Interviewer: An asparagine, just ahead of a glycine in a helix, stands out at this site on the 3' DNA-binding domain of primosomal protein N' from Rhizobiaceae. The binder is an antibody Fv, numbered sequentially along each chain.

Target: MTEATALLVAAVKFKWQKDDKTYDYFIPNGLAPLVEVGRKVVVETARGETTVEVVSIKSESEKAQKTILRIVEPEVADEGEKA

Starting binder: VH: QVQLQESGPGLVAPSQSLSITCTVSGFSLTYYNVNWVRQPPGKGLEWLGMISVFGSTSYNSALKSRLSISKDNSKSQVFLKMNSLHTDDTARYYCARQYYTYLDYWGQGTTVTVSS VL: DIVLTQSPASLSASVGETVTITCRASGNVLRVLAWYQQKQGKSPQLLVYYTDKLADGVPSRFSGSGSGTQYSLKINSLQPDDFGSYYCQHDIRLSTFGGGTKLEIK

A model of the two together, with the target as the first chain:
């Protein structure tokens, strides 16, 4: 078996959380370059898609079961990202 | 509107190198990864590799020793190079924009024939 | 590397029929699985993403499902425009396509 590329893991917090608990989500290969601490990302939960914040990035996790779906793009009203 | 267009050599001799340019418009290479995919005549799609917004790359493990992907953000171009060509490398070569985990826009592809 | 095995490799069906194409992964792809449609002589087009979400403009007679290592694309009430090849793809480790399924008119 060729050496596999391990997925990175985002530890995230939900908006409604009152404690310091984090939740682990795998980062698909295509998203890895776009994910950094402080980035808002979307995950799928039992209640639907939910925006969460990345608080750390880890090289492994025993508890991750799902992936992040996408990053949240910045508000585009200022249009600065295209230039 | 988003467009990708591949430009390649058409015919290449075995043992030589292949160079293909993907020219993109309607989006910035600083916001989207680009993938390369090929399709031999009458066969399925084979992922070759990708280059990220930051210039990091990943490659198909069976082809990694022969592949190189690079880009020039200011020219809106992505480059594919493949060394040590064999006739089995005959295929249509596509570049495609990766939005998150999907290839949402594809070029029309360019056919490369490896023959003496 | 996670290998995707599609079945069947080809099938024939009539307009109005319902068909199901499967994609089996050699490891868990965590529902990060897409389906592409490629019509004869054309580039592939994104059809379904994240297992069961339809790309813009894709008719609701297409549906995806699955989890873990087992995924399916279902096409209800086949139309003439649906014939062509279908590919699954994951992006969990290195990105990989399935071998394809050619859907032909009976």
């Amino acid at each position: 078996m060729t050496e596999a590329t391990a997925l990175l893991v985002a530890a995230v917090k939900f908006k409604w959380q009152k404690d310091d608990k984090t939740y682990d989500y795998f980062i698909p290969n295509g998203l890895a370059p776009l994910v950094e601490v402080g980035r808002k990302v979307v995950v799928e939960t039992a209640r639907g898609e939910t925006t969460v914040e990345v608080v750390s990035i880890k090289s492994e996790s025993e508890k991750a079961q799902k992936t992040i779906l996408r990053i949240v793009e910045p508000e585009v009203a200022d249009e600065g990202e295209k230039a | 509107q988003v467009q990708l267009q591949e430009s390649g050599p058409g015919l290449v001799a075995p043992s030589q190198s292949l160079s293909i340019t993907c020219t993109v418009s309607g989006f910035s290479l600083t916001y989207y990864n680009v993938n390369w995919v090929r399709q031999p005549p009458g066969k399925g799609l084979e992922w070759l590799g990708m280059i990220s917004v930051f210039g990091s790359t990943s490659y198909n493990s069976a082809l990694k020793s022969r592949l190189s992907i690079s880009k020039d953000n200011s020219k809106s171009q992505v480059f594919l190079k493949m060394n040590s060509l064999h006739t089995d490398d005959t295929a249509r070569y596509y570049c495609a924009r990766q939005y998150y985990t999907y290839l949402d826009y594809w070029g029309q592809g360019t056919t490369v024939t490896v023959s003496s | 590397d996670i290998v995707l095995t599609q079945s069947p490799a080809s099938l024939s069906a009539s307009v109005g029929e319902t068909v199901t194409i499967t994609c089996r992964a050699s490891g868990n792809v965590l529902r990060v699985l897409a389906w592409y449609q490629q019509k004869q002589g054309k580039s592939p087009q994104l059809l379904v993403y994240y297992t069961d979400k339809l790309a813009d403009g894709v008719p609701s007679r297409f549906s995806g499902s699955g989890s873990g290592t087992q995924y399916s694309l279902k096409i209800n009430s086949l139309q003439p425009d649906d014939f062509g090849s279908y590919y699954c793809q994951h992006d969990i480790r290195l990105s990989t396509f399935g071998g394809g399924t050619k859907l032909e008119i009976k």

How does the binder meet that asparagine?

Designer: Light-chain D91 and R93 hydrogen-bond to it, target N29, while light-chain D91 and heavy-chain N33 bond to the backbone of target G30. All structures and binding effects here are model predictions, with no assay behind them.

Interviewer: Tag the heavy-chain Y31S+Y100N mutant's prediction: better, worse or tie.

Designer: Better, so it becomes the running best. In CDR-H3, Y100 lies against target R70; the smaller asparagine keeps that contact and adds target L31. In CDR-H1, S31 grazes target D78, where tyrosine had no steady partner. Neither substitution can be credited separately.

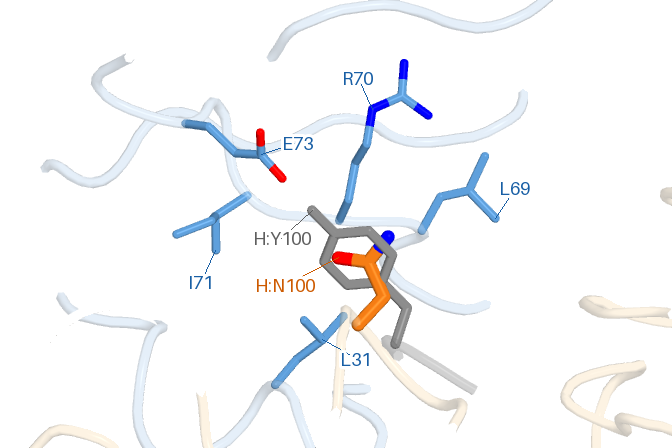
Heavy-chain Y100N near target L31, L69 and R70, with the old side chain gray, the new one orange and target residues blue. Dashes in these pictures mark polar contacts in a single prediction; the description keeps to bonds found in a majority of the models.

Interviewer: Would light-chain D56G tighten or loosen the predicted grip?

Designer: Neither, likely, so D56 stays. This CDR-L2 aspartate only brushes target K82 and A83, and glycine still brushes A83. Heavy-chain Y102 and light-chain Y49 gain contact with A83, to no clear benefit.

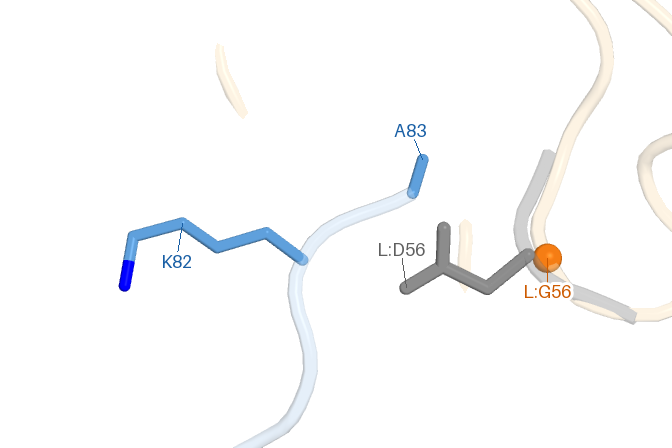
Light-chain D56G beside target K82 and A83.

Interviewer: Tell me plainly whether heavy-chain R97P + light-chain G27S helps or harms predicted binding.

Designer: Neither, really, and the pair is dropped. These CDR-H3 and CDR-L1 positions have no lasting target contact before or after, though heavy-chain N100 gains a hydrogen bond to target L69's backbone.

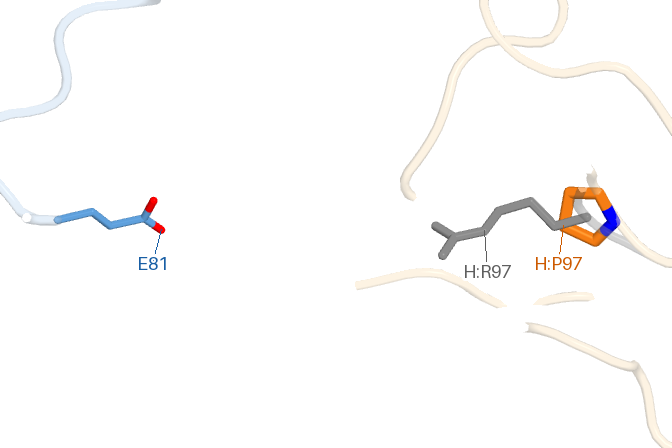
Heavy-chain R97P with target E81.

Interviewer: Is heavy-chain N33S + light-chain D91L predicted better, worse or tied?

Designer: Far worse, and the model cannot place the binder reliably. Both original residues bond to target G30's backbone, and D91, in CDR-L3, also bonds to target N29. Serine may fall short and leucine's side chain cannot hydrogen-bond, but either could be responsible.

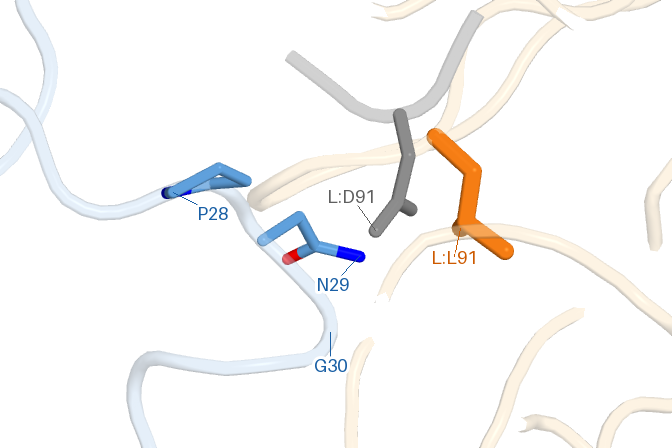
Light-chain D91L laid onto the earlier design's pose, with target P28, N29 and G30.

Interviewer: Does the modelled hold tighten or loosen with heavy-chain Y102N?

Designer: Neither, so Y102 stays. Neither side chain engages the target steadily from this CDR-H3 position. Light-chain R93 loses a contact with target T5, apparently at little cost.

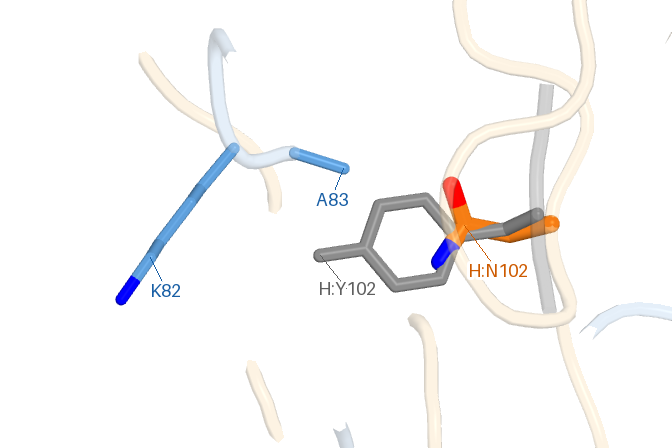
Heavy-chain Y102N near target K82 and A83.

Interviewer: Does light-chain V32L help or harm, as predicted?

Designer: It harms greatly. This CDR-L1 valine nestles against target P28 and T67, while leucine leaves the binder's placement uncertain. I infer that the space is too tight for a longer side chain.

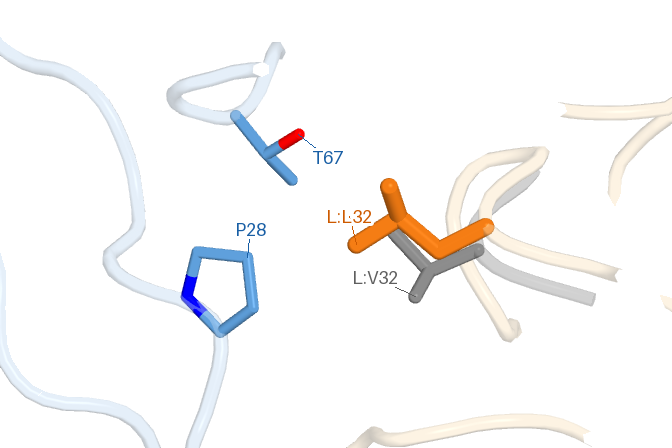
Light-chain V32L beside target P28 and T67.

Interviewer: Which predicted tag fits heavy-chain F54P + light-chain S95E?

Designer: Far worse, with no dependable binding geometry. In CDR-H2, F54 rests against target P33, a favorable ring-on-ring pairing. Proline removes the aromatic surface and may distort the loop. S95, in CDR-L3, has no steady contact, but its new charge could also matter.

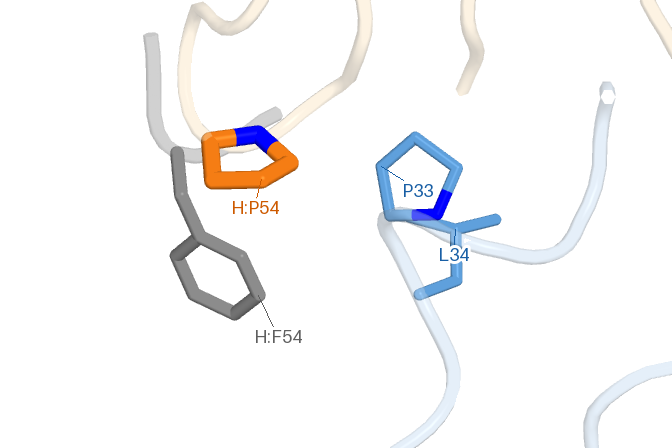
Heavy-chain F54P beside target P33 and L34.

Interviewer: Would light-chain V32I make the computed grip tighter or looser?

Designer: Looser, and again the placement is unreliable. Isoleucine keeps valine's branching but adds a carbon, which suggests even that much extra bulk fits poorly against target P28 and T67.

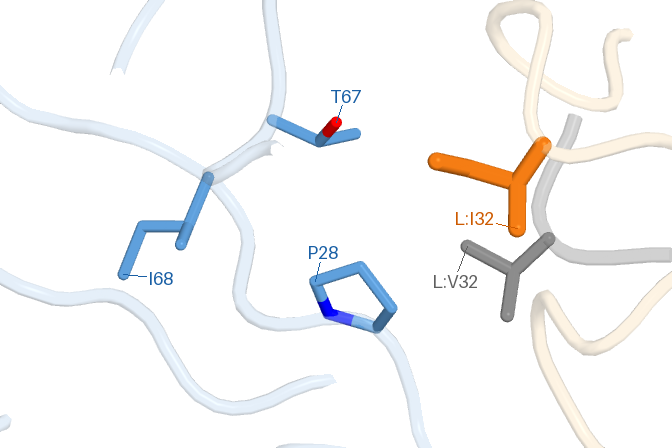
Light-chain V32I with target P28, T67 and I68.

Interviewer: Is heavy-chain Y99W + light-chain S95L expected to help or harm?

Designer: Harm, badly; the model finds no convincing arrangement. In CDR-H3, Y99 hydrogen-bonds to target E73 and lies against E73 and K82. Tryptophan is bulkier and lacks the hydroxyl, which may explain it, though the leucine's share is unknown.

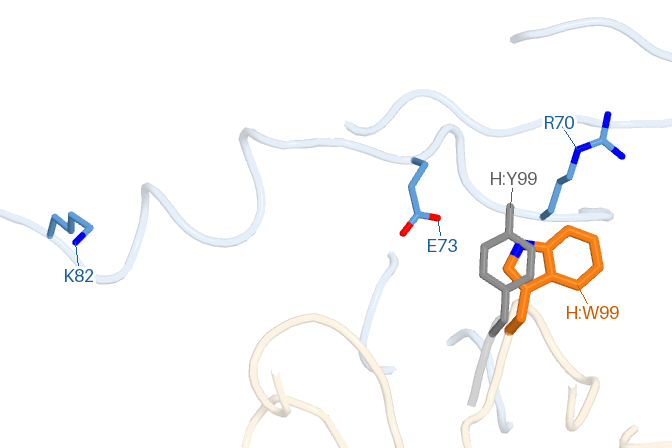
Heavy-chain Y99W among target R70, E73 and K82.

Interviewer: Give heavy-chain Y32T its predicted tag.

Designer: Tie, so Y32 stays. This CDR-H1 tyrosine only skims target E81, and threonine has no steady partner, so there seems little to lose.

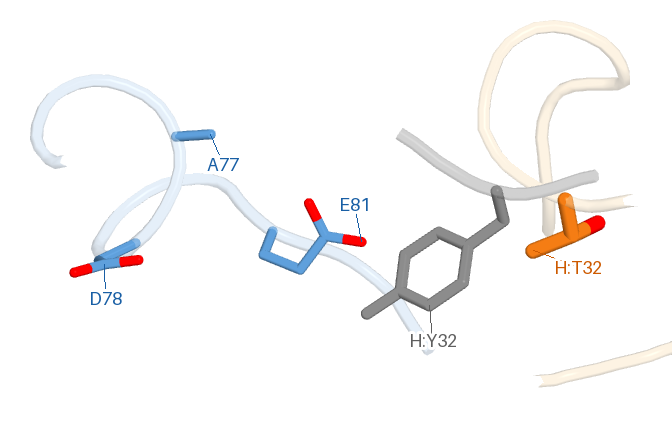
Heavy-chain Y32T near target A77, D78 and E81.

Interviewer: Would light-chain I92L tighten or loosen the modelled grip?

Designer: Tighten it, making a new running best. Leucine keeps isoleucine's hydrophobic contact with target L7, adds P28 and forms a backbone-to-backbone hydrogen bond with target N29. Moving the branch outward may let CDR-L3 settle closer.

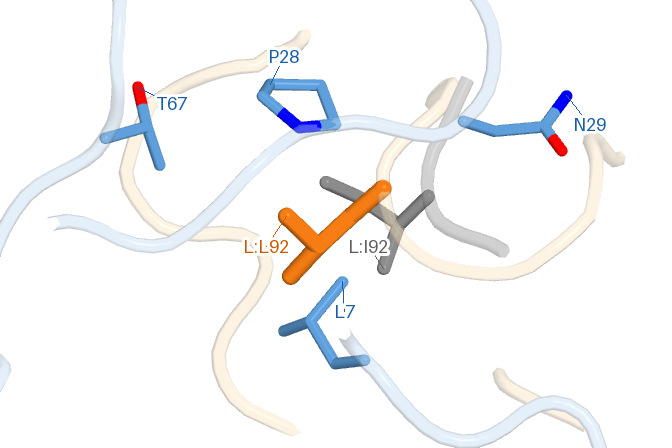
Light-chain I92L among target L7, P28, N29 and T67.

Interviewer: Plainly, does heavy-chain Y102E + light-chain V32T help or harm predicted binding?

Designer: It harms. Threonine, valine-sized but polar, keeps target P28 and loses T67. Glutamate loses tyrosine's faint touch on target A83. Light-chain L92's backbone bond also disappears, as does heavy-chain T101's contact with target L31. I suspect the threonine, but the pairing leaves that open.

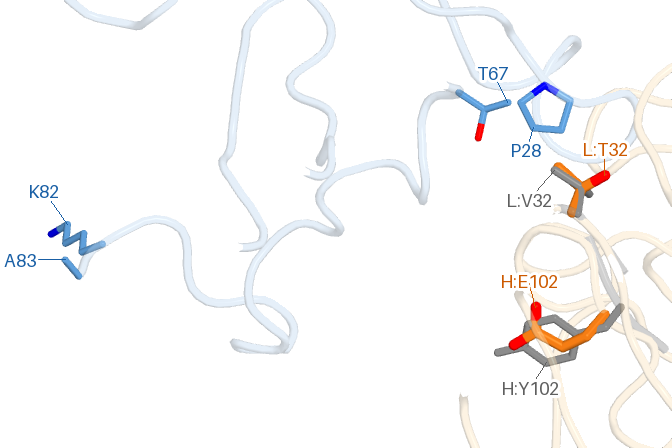
Light-chain V32T and heavy-chain Y102E with target P28, T67, K82 and A83.

Interviewer: Better, worse or tie in the model for heavy-chain N33Y + light-chain D91K?

Designer: Far worse, without a trustworthy placement. The originals bond to target G30, and D91 to N29 too. A large ring could crowd that spot, and lysine reverses the charge and cannot accept hydrogen bonds as aspartate does. Their effects cannot be separated.

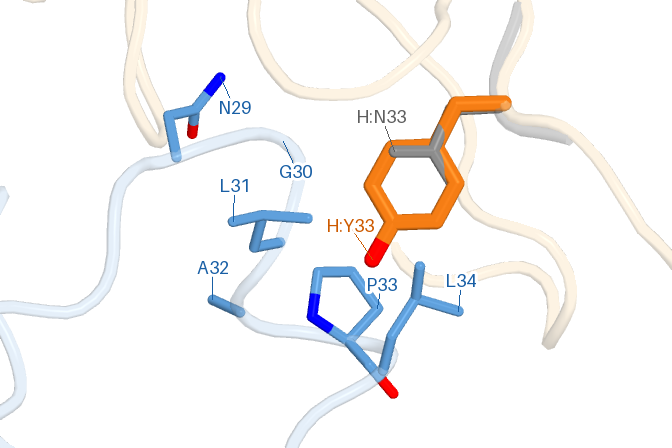
Heavy-chain N33Y laid onto the earlier design's pose, with target N29, G30 and P33.

Interviewer: Is the predicted grip tighter or looser with heavy-chain S58Q + light-chain S95T?

Designer: Much tighter, and this mutant becomes the running best. In CDR-H2, serine only grazes target N29, whereas the longer glutamine hydrogen-bonds to it. T95 now brushes N29 too. The binder shifts: heavy-chain N100 bonds to target L69's backbone, while heavy-chain T101 loses target L31 and light-chain V32 loses target T67. Glutamine's bond is a plausible cause, though not isolated.

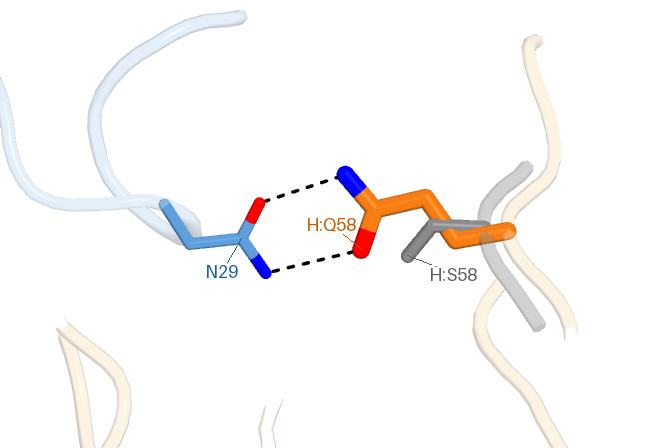
Heavy-chain S58Q beside target N29.

Interviewer: Does heavy-chain Q58N+N100G help or harm in the prediction?

Designer: It harms severely. The shorter N58 no longer reaches target N29. Glycine gives up N100's bond to target L69 and only skims L31. Light-chain D91 also loses its bonds to N29, and new contacts from heavy-chain Y32 and Y99 do not compensate. Reach probably matters at one or both positions.

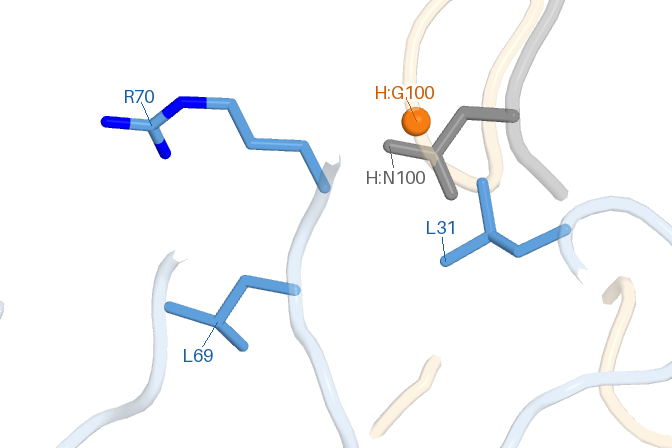
Heavy-chain N100G near target L31, L69 and R70.

Interviewer: What is the predicted tag for heavy-chain N33H?

Designer: Better, and it is kept. Histidine preserves the CDR-H1 bond to target G30's backbone and lays its ring against G30 and P33. The binder shifts, and heavy-chain S52 and V53 lose target P33 and L34, respectively. A compact ring that still hydrogen-bonds seems to suit this spot.

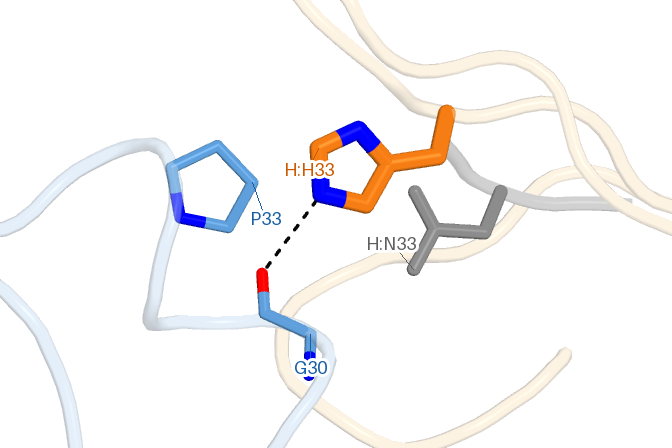
Heavy-chain N33H beside target G30 and P33.

Interviewer: Which design comes out best overall?

Designer: That last mutant, carrying heavy-chain Y31S+N33H+S58Q+Y100N and light-chain I92L+S95T. It is predicted to bind far better than the start, with a confidently modelled interface.

Final binder: VH: QVQLQESGPGLVAPSQSLSITCTVSGFSLTSYHVNWVRQPPGKGLEWLGMISVFGSTQYNSALKSRLSISKDNSKSQVFLKMNSLHTDDTARYYCARQYNTYLDYWGQGTTVTVSS VL: DIVLTQSPASLSASVGETVTITCRASGNVLRVLAWYQQKQGKSPQLLVYYTDKLADGVPSRFSGSGSGTQYSLKINSLQPDDFGSYYCQHDLRLTTFGGGTKLEIK

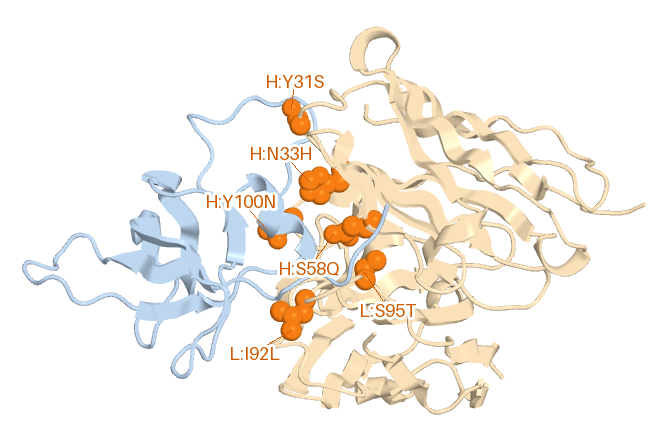
The final complex, with the target pale blue, the binder pale orange and side chains differing from the start as orange spheres.

Interviewer: What does this target want from a binder?

Designer: The predictions favor hydrogen bonds around target N29 and G30. Light-chain D91 bonds to both, heavy-chain Q58 and the light-chain L92 backbone to N29, and heavy-chain H33 to G30. Heavy-chain N100 adds a small amide bonding to target L69's backbone.

Around these, they favor well-fitted nonpolar contacts: light-chain L92 against target L7, light-chain V32 against target P28, and the heavy-chain H33 and F54 rings against target P33. The best design also retains light-chain L30 against target F26 and T67, heavy-chain Y99 against target K82, and light-chain K53's salt bridge to target E49.

The clearest thing to avoid is extra bulk at light-chain 32. Paired substitutions also caution against replacing light-chain D91, heavy-chain F54 or heavy-chain Y99, or shortening heavy-chain Q58 and N100. Single substitutions at peripheral light-chain 56 and heavy-chain 32 and 102 bring no predicted gain.